The target was a phage protein from Gammaproteobacteria.

Target sequence: MSLKIIIEDNIYSVDIPEDVTQNGETFFSKLDSDMDKGWQMSRQWVDKPDSLQRCQIVADRLADAISNENEMLTYLLAGYIVSRLPGVQEVHIDTEGEISETRFKSGQAQ

Starting minibinder: SDEEIRRIYREGFRPFVRRIRRKIAAGEPFELGFYTVSEDDIPLMEKVEEYILEKEIERRRREQQ

The two are predicted to dock like this:
Amino acid sequence: MSLKIIIEDNIYSVDIPEDVTQNGETFFSKLDSDMDKGWQMSRQWVDKPDSLQRCQIVADRLADAISNENEMLTYLLAGYIVSRLPGVQEVHIDTEGEISETRFKSGQAQ
Amino acid sequence: SDEEIRRIYREGFRPFVRRIRRKIAAGEPFELGFYTVSEDDIPLMEKVEEYILEKEIERRRREQQ
Repeated sequence: MSLKIIIEDNIYSVDIPEDVTQNGETFFSKLDSDMDKGWQMSRQWVDKPDSLQRCQIVADRLADAISNENEMLTYLLAGYIVSRLPGVQEVHIDTEGEISETRFKSGQAQ
Repeated sequence: SDEEIRRIYREGFRPFVRRIRRKIAAGEPFELGFYTVSEDDIPLMEKVEEYILEKEIERRRREQQ
């Protein structure tokens, strides 16, 4: 399964192993639990992010993992996004500091 | 060669998981970026390590052609 990650003018393509999408739910649920404690989304604290907000938070952490060349975390976080957003093909991560500006694209929509 | 690349990669990454297990057994946190690793994460992480190894070997094979 592939996810295209656009960060500013850079494009990264991540081929997510099936083991992550098939066996990652325990890890993904731990991420959900961490985010349910509340998360600072740029200028606004969000007590319990909804499904889209969770994916935006994870995408922000994914951009950081890519920047730090953390391949392990990159695959795991990309796996989260494709598992929570079936059909997603692209994520456009906003680096101007607004987590809520991150957008996801599916194969049908654009 | 491919076998030498696999050995080098395995020697670097196999100790990585062993180090994680050692820290968890000692009651010390091991962090993967912002995420704190627990014992039940290890089987998934081993599979991802194998995938990373396979992708790196394939990349090097293409560069040699």

All structures and outcomes here were computed, and none was confirmed by experiment.

The first design made E49H and I52Y in the binder's second helix, where E49 had rested on target M72, and I52 on target E71 and Y75. Where these substitutions were made, predicted affinity slipped, so the starting design remained the parent, the best design so far. H49 only grazed target M72, while Y52 reached it and kept both earlier partners. The contacts did not explain the loss.

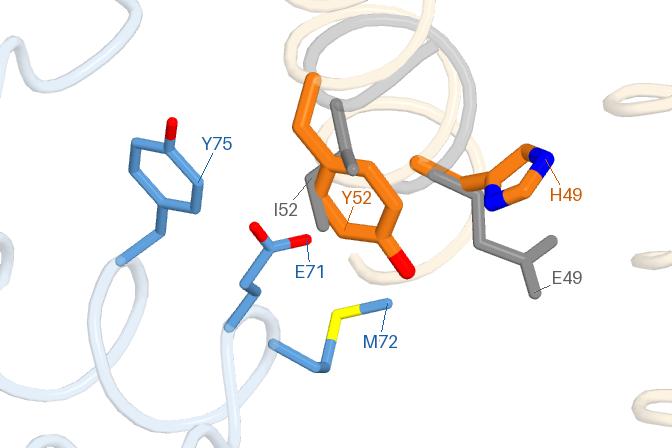
I52Y and E49H beside target E71, M72 and Y75, with old side chains in gray, new ones in orange and target residues in blue. The close-ups each come from a single predicted structure, whose polar contacts are dashed; only those that persist from model to model count as bonds in the text.

I52T, K55F and R59Q lay along the same helix. I52 had covered target E71 and Y75, K55 had brushed target D15 and Y75, and R59 had no lasting contact. In the prediction, this variant seemed to bind less strongly than the parent, and it was dropped. T52 held only target Y75, and neither F55 nor Q59 engaged. The smaller, more polar threonine may have buried less surface.

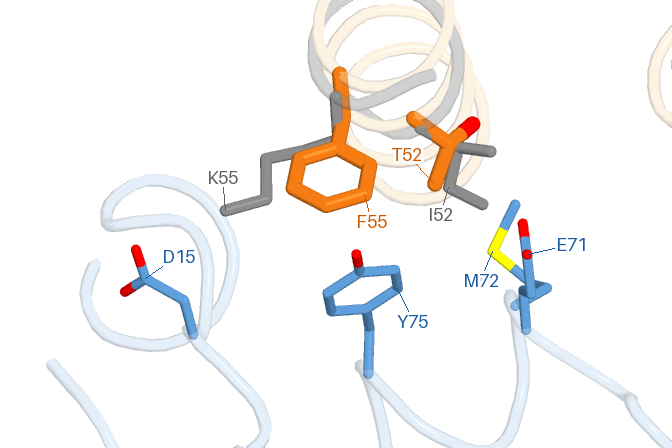
I52T and K55F with target D15, E71, M72 and Y75.

I52Y, over target E71 and Y75, was next paired with L32N in the binder's loop, where leucine had leaned on target M72 and L73. Owing to this pair, the modelled complex weakened, and the parent stayed. Y52 hydrogen-bonded to target E71, but N32 left the hydrophobic patch, and binder F34 lost target L73 and L77. The polar asparagine probably anchored the loop poorly, though I52Y may have shared the blame.

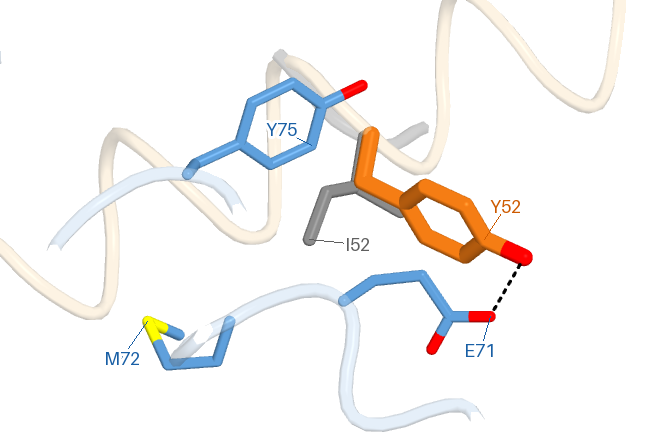
I52Y with target E71, M72 and Y75.

G33D replaced a loop glycine that had skimmed target N70 and L73, and L44V shortened a helix residue lying against target V20, N23 and L76. With both engineered in, the target was expected to find the binder a looser partner, and neither was kept. V44 retained those neighbors, while D33 settled on target L73 and binder F34 lost it. A carboxylate against leucine was one plausible cost, and valine's low helix propensity another.

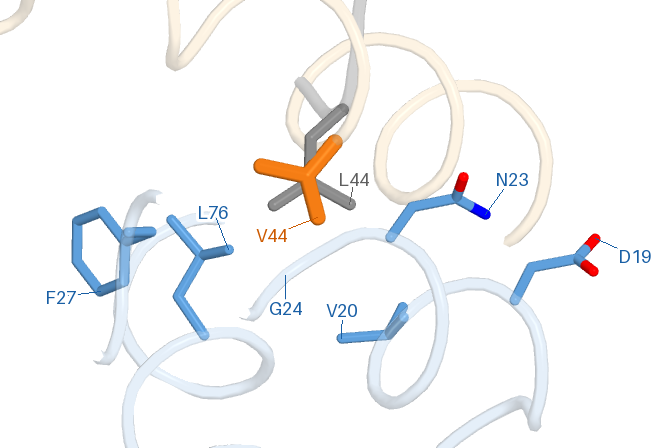
L44V among target D19, V20, N23, G24, F27 and L76.

Y35F and V48R came together. Loop residue Y35 had touched target F27, K30 and L31, and helix residue V48 had sat on target M72 and Y75. With these substitutions, predicted affinity fell steeply, and the parent stood. The binder could not be placed reliably, so its new contacts were unknown. A long, charged arginine in valine's hydrophobic seat was a likely cause, but it was not tested alone.

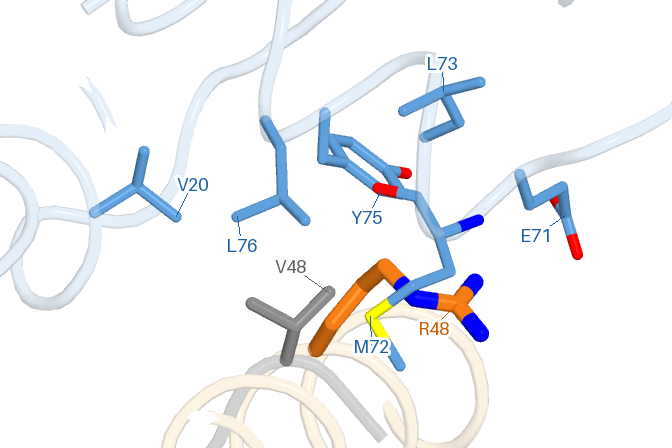
V48R, laid onto the parent's pose, with target V20, E71, M72, L73, Y75 and L76.

L32I altered the loop's contact with target M72 and L73, while D40R reversed a charge that had paired with target K30. The variant seemed, by computation, to bind about as strongly as the parent, which was retained. I32 kept target L73, and binder F16 picked up target M72. The salt bridge vanished, as did the hydrogen bond from binder S38 to target K30, suggesting that these links were dispensable or that the new packing offset them.

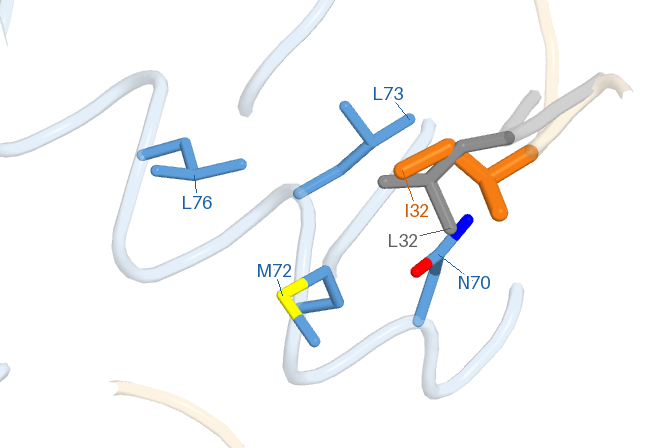
L32I with target N70, M72, L73 and L76.

The next design combined D2E, F34D, Y35H and M45L. F34 had nestled among target L31, R61, L73 and L77, Y35 against target F27, K30 and L31, and M45 on target M72, while D2 had no partner. Owing to the four substitutions, the complex was predicted to weaken, and they were discarded. D34 formed a salt bridge with target R61, and H35 and L45 still made packing contacts. The ion pair apparently could not replace an aromatic ring among the target's leucines.

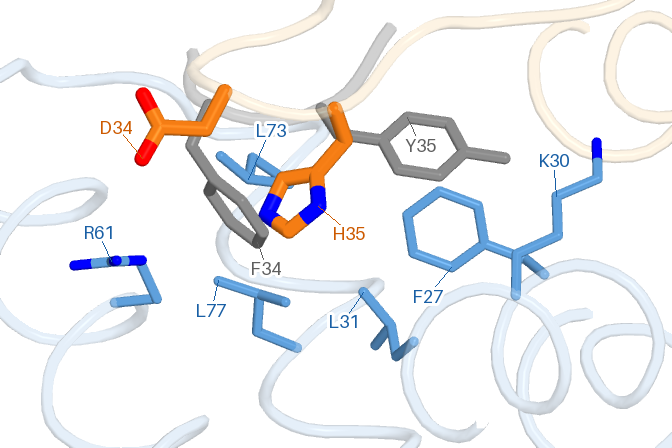
Y35H and F34D with target F27, K30, L31, R61, L73 and L77.

L32T and G33S put hydroxyls where L32 had met target M72 and L73 and G33 had lain near target N70 and L73. So modified, the binder was predicted to be a looser partner, and the parent was kept. Neither new residue held a stable contact, and binder F34 lost target L73. As with L32N, the loop seemed to miss a hydrophobic side chain at position 32.

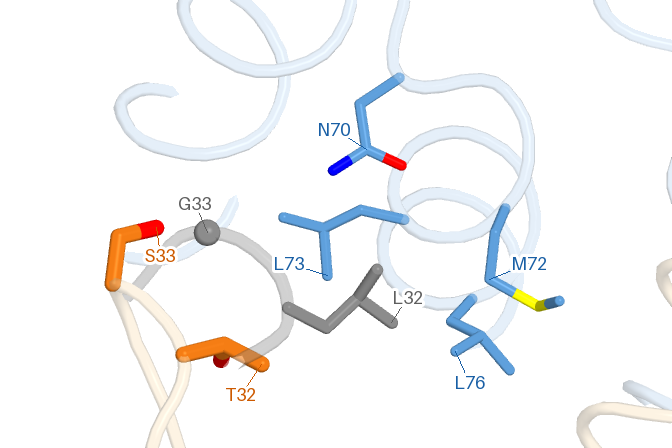
L32T and G33S with target N70, M72, L73 and L76.

M45R and Y51F changed the second helix. M45 had touched target M72, and Y51 had lain on target P17 and Y75 while hydrogen-bonding to the backbone of target D15. Where both were made, computed affinity dropped sharply, and the design was set aside. No dependable binding arrangement emerged. Phenylalanine lacked the hydroxyl for that bond, and arginine brought charge to a nonpolar contact, so either could have been responsible.

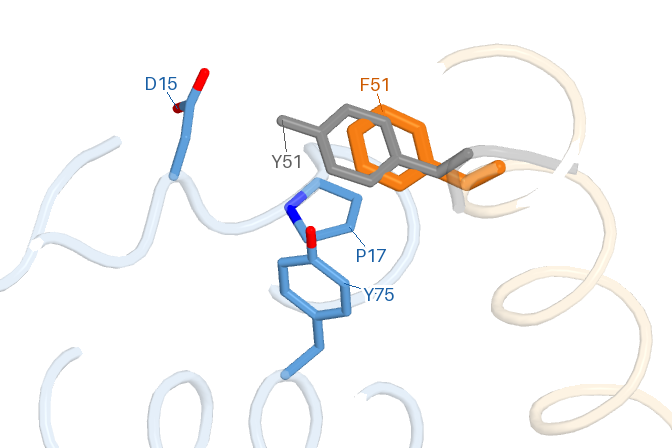
Y51F with target D15, P17 and Y75.

T36I changed a loop residue with no regular partner, and E49W a helix residue resting on target M72. It seemed from the prediction that this variant bound more strongly than the parent, and it became the new parent. W49 lay on the same methionine, while I36 remained unengaged. The indole may have covered target M72 better than glutamate, although an effect of I36 on loop shape was also possible.

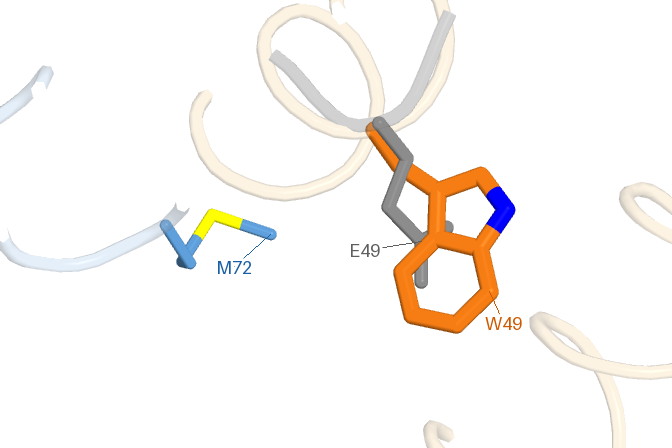
E49W beside target M72.

L32M, F34V, D41W and I52H were tried on that background. L32 had touched target M72 and L73, and F34 had filled a pocket of target L31, W39, R61, L73 and L77. D41 had paired with target K30, and I52 had covered target E71 and Y75. Owing to this set, the modelled complex weakened greatly, and none of it was kept. M32 preserved its contacts, but V34 scarcely reached target R61, and binder Y35 shifted toward the pocket. W41 traded the salt bridge for packing, H52 hydrogen-bonded to target Y75, and binder Y51 lost its backbone bond. Disturbing the loop and helix together probably cost more than the new contacts returned.

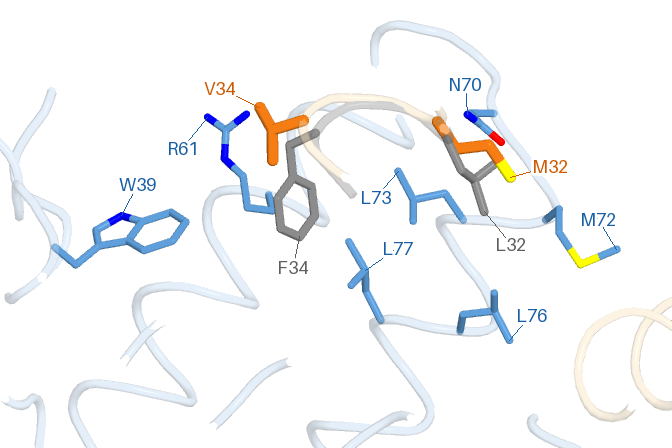
F34V and L32M with target W39, R61, N70, M72, L73, L76 and L77.

I52M and K55R followed, at positions where I52 had rested on target E71 and Y75 and K55 had, in this parent, formed a salt bridge with target D15. With these built in, the target was expected to find the binder a tighter partner, and both were carried forward. M52 kept the packing, and R55 kept the salt bridge while adding a hydrogen bond to target Y75. Arginine's broad guanidinium group likely helped by serving two partners, and flexible methionine may have fitted more easily.

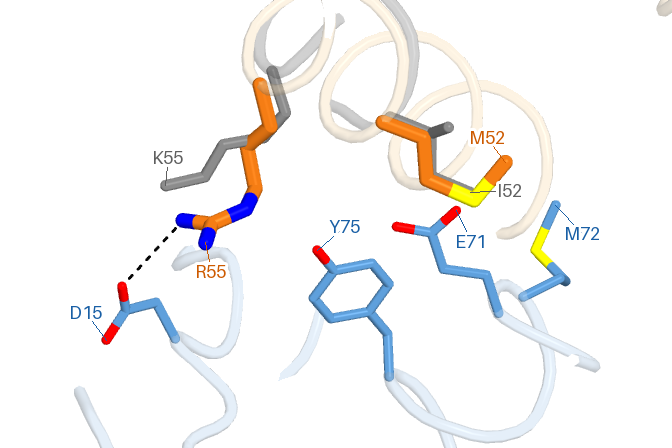
I52M and K55R with target D15, E71, M72 and Y75.

Y9F, W49N, L53A and Q64A formed one design. Of the old residues, only W49 had touched the target, at M72. Where these substitutions were made, predicted affinity climbed, giving a new parent. N49 only brushed target M72, binder L32 lost that residue, and binder R55 gave up its bond to target Y75 while settling against target D15. These contacts did not account for the gain, but they suggested that tryptophan at 49 had not been essential.

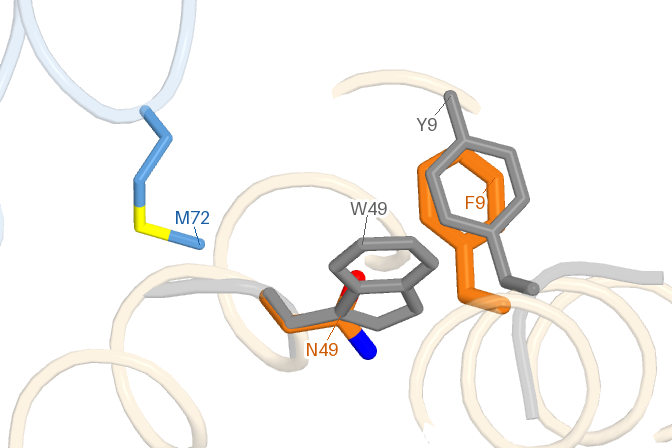
W49N and Y9F, with target M72.

Y35F, V37I and S38A returned to the loop. Y35 had lain against target F27, K30 and L31, both Y35 and S38 had hydrogen-bonded to that lysine, and V37 had no consistent contact. The variant seemed in the model to bind far less strongly than the parent, and it was dropped. Both hydrogen bonds disappeared, I37 met target F27, and F35 extended toward target L73, L76 and L77. It may have competed there with binder F34.

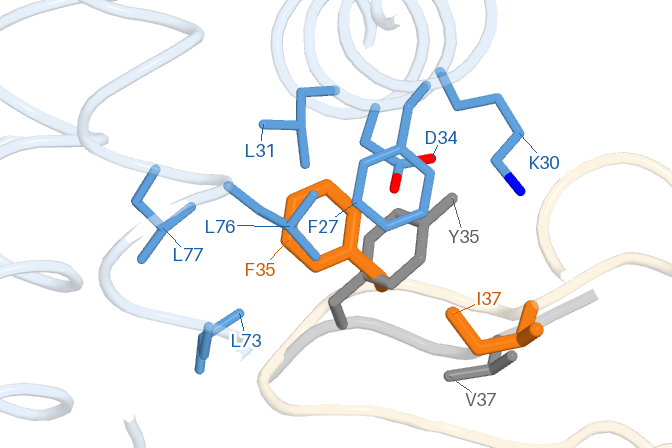
Y35F and V37I with target F27, K30, L31, D34, L73, L76 and L77.

Y35F and S38A, again removing the hydroxyls bonded to target K30, were then joined by F34G, which took the ring out of the pocket of target L31, W39, R61, L73 and L77. Owing to these three, the complex was predicted to strengthen, and the design became the parent. F35 took over much of that pocket, touching target L31, D34, M35, W39, R61 and L77, and the backbone of binder I36 hydrogen-bonded to target D34. Binder F13 and D41 also gained contacts with target M72 and F27, respectively. Glycine probably gave the loop the room and flexibility to seat F35, although this design also differed from the previous one in lacking V37I.

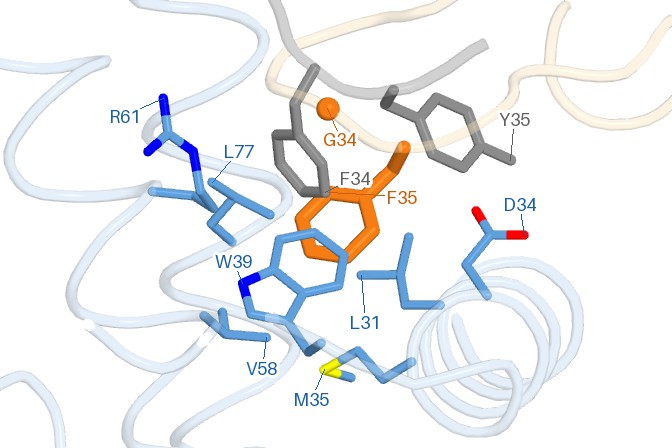
Y35F and F34G with target L31, D34, M35, W39, V58, R61 and L77.

F13H, K47E and R55I replaced residues that had touched target M72, D19 and D15, respectively, R55 through a salt bridge. Carrying these, the binder was computed to be a looser partner, and the parent remained. H13 and I55 made only glancing contacts. E47 hydrogen-bonded to target N23 but sat close to the like charge of target D19. Removing two positive charges beside the target's aspartates, and adding a negative one, was a likely cause.

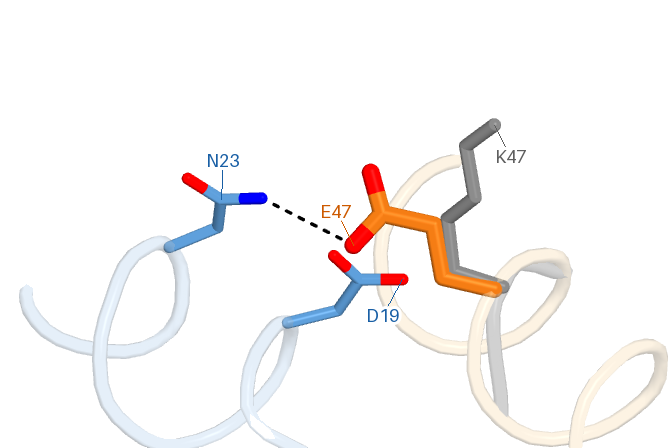
K47E with target D19 and N23.

P15E and I24K changed two residues of the first helix, neither in steady contact with the target. With this pair, predicted affinity rose, and the design took over as parent. E15 and K24 also stayed off the interface, so contacts offered no explanation. Replacing a proline may have steadied the helix, and lysine may have suited the binder's surface better than isoleucine.

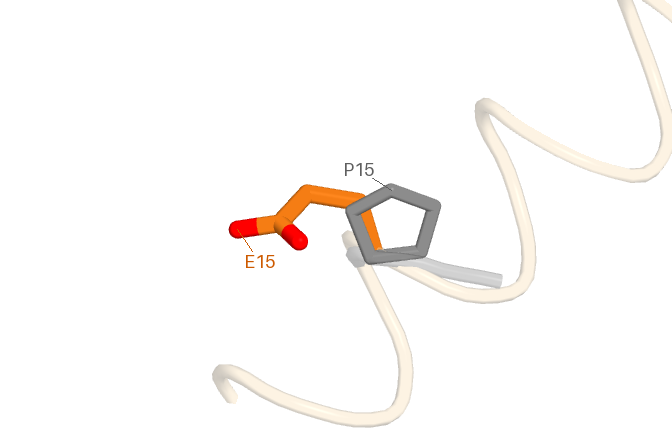
P15E, with no target residue near enough to be drawn.

A38Q, D41Q, V48L and M52R were made together. A38 had grazed target K30, and D41 had paired with that lysine while touching target F27. V48 and M52 had both lain on target M72 and Y75, with M52 also reaching target E71. This variant appeared in the prediction to bind far less strongly than the parent, and it was not adopted. Q38 added little, and Q41 lost the salt bridge, though R52 formed one with target E71. L48 touched more residues, but binder L44 lost target V20 and F27, and binder Y51 lost its bond to target D15. The larger leucine may have pushed the helix out of position.

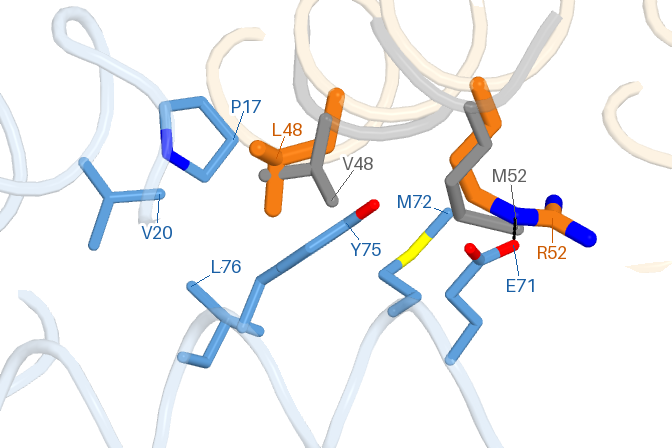
V48L and M52R with target P17, V20, E71, M72, Y75 and L76.

The best design overall was the one that introduced P15E and I24K, and it was predicted to bind far better than the start, with a confidently modelled interface. It also carried Y9F, F34G, Y35F, T36I, S38A, E49N, I52M, L53A, K55R and Q64A.

Final sequence: SDEEIRRIFREGFREFVRRIRRKKAAGEPFELGGFIVAEDDIPLMEKVNEYMAEREIERRRREAQ

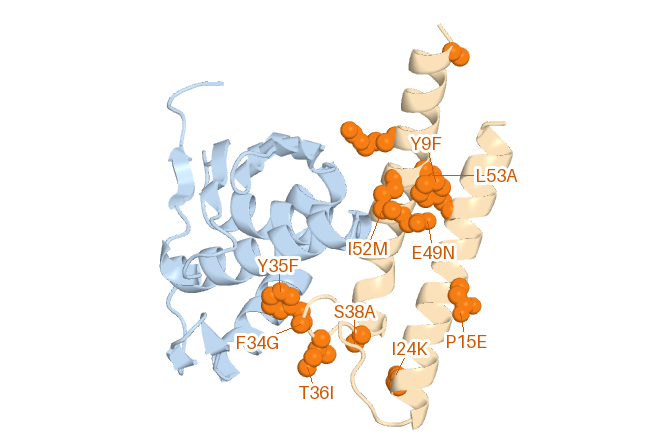
The whole final complex, with the target in pale blue, the binder in pale orange and side chains that differ from the start as orange spheres.

The predictions favored a binder loop that seated an aromatic ring among target L31, W39, R61 and L77. The best arrangement used F35, with glycine before it and the I36 backbone bonded to target D34. They also favored an aliphatic residue at binder position 32 against target L73. Binder F13, L44, M45, a compact V48 and M52 formed a hydrophobic face over target V20, F27, M72, Y75 and L76. Around it, the preferred polar groups were acidic D41 and the more dispensable D40 at target K30, basic K47 and R55 near target D19 and D15, and the Y51 hydroxyl at the backbone of target D15.

Because substitutions always came in groups, the warnings remained inferences. The predictions disfavored designs with polar residues at binder position 32, arginine at 45 or 48, added bulk at 48, or an acid facing target D19. Designs that lost the D41 salt bridge or the Y51 hydrogen bond were also predicted to bind much more weakly, even when they gained contacts elsewhere.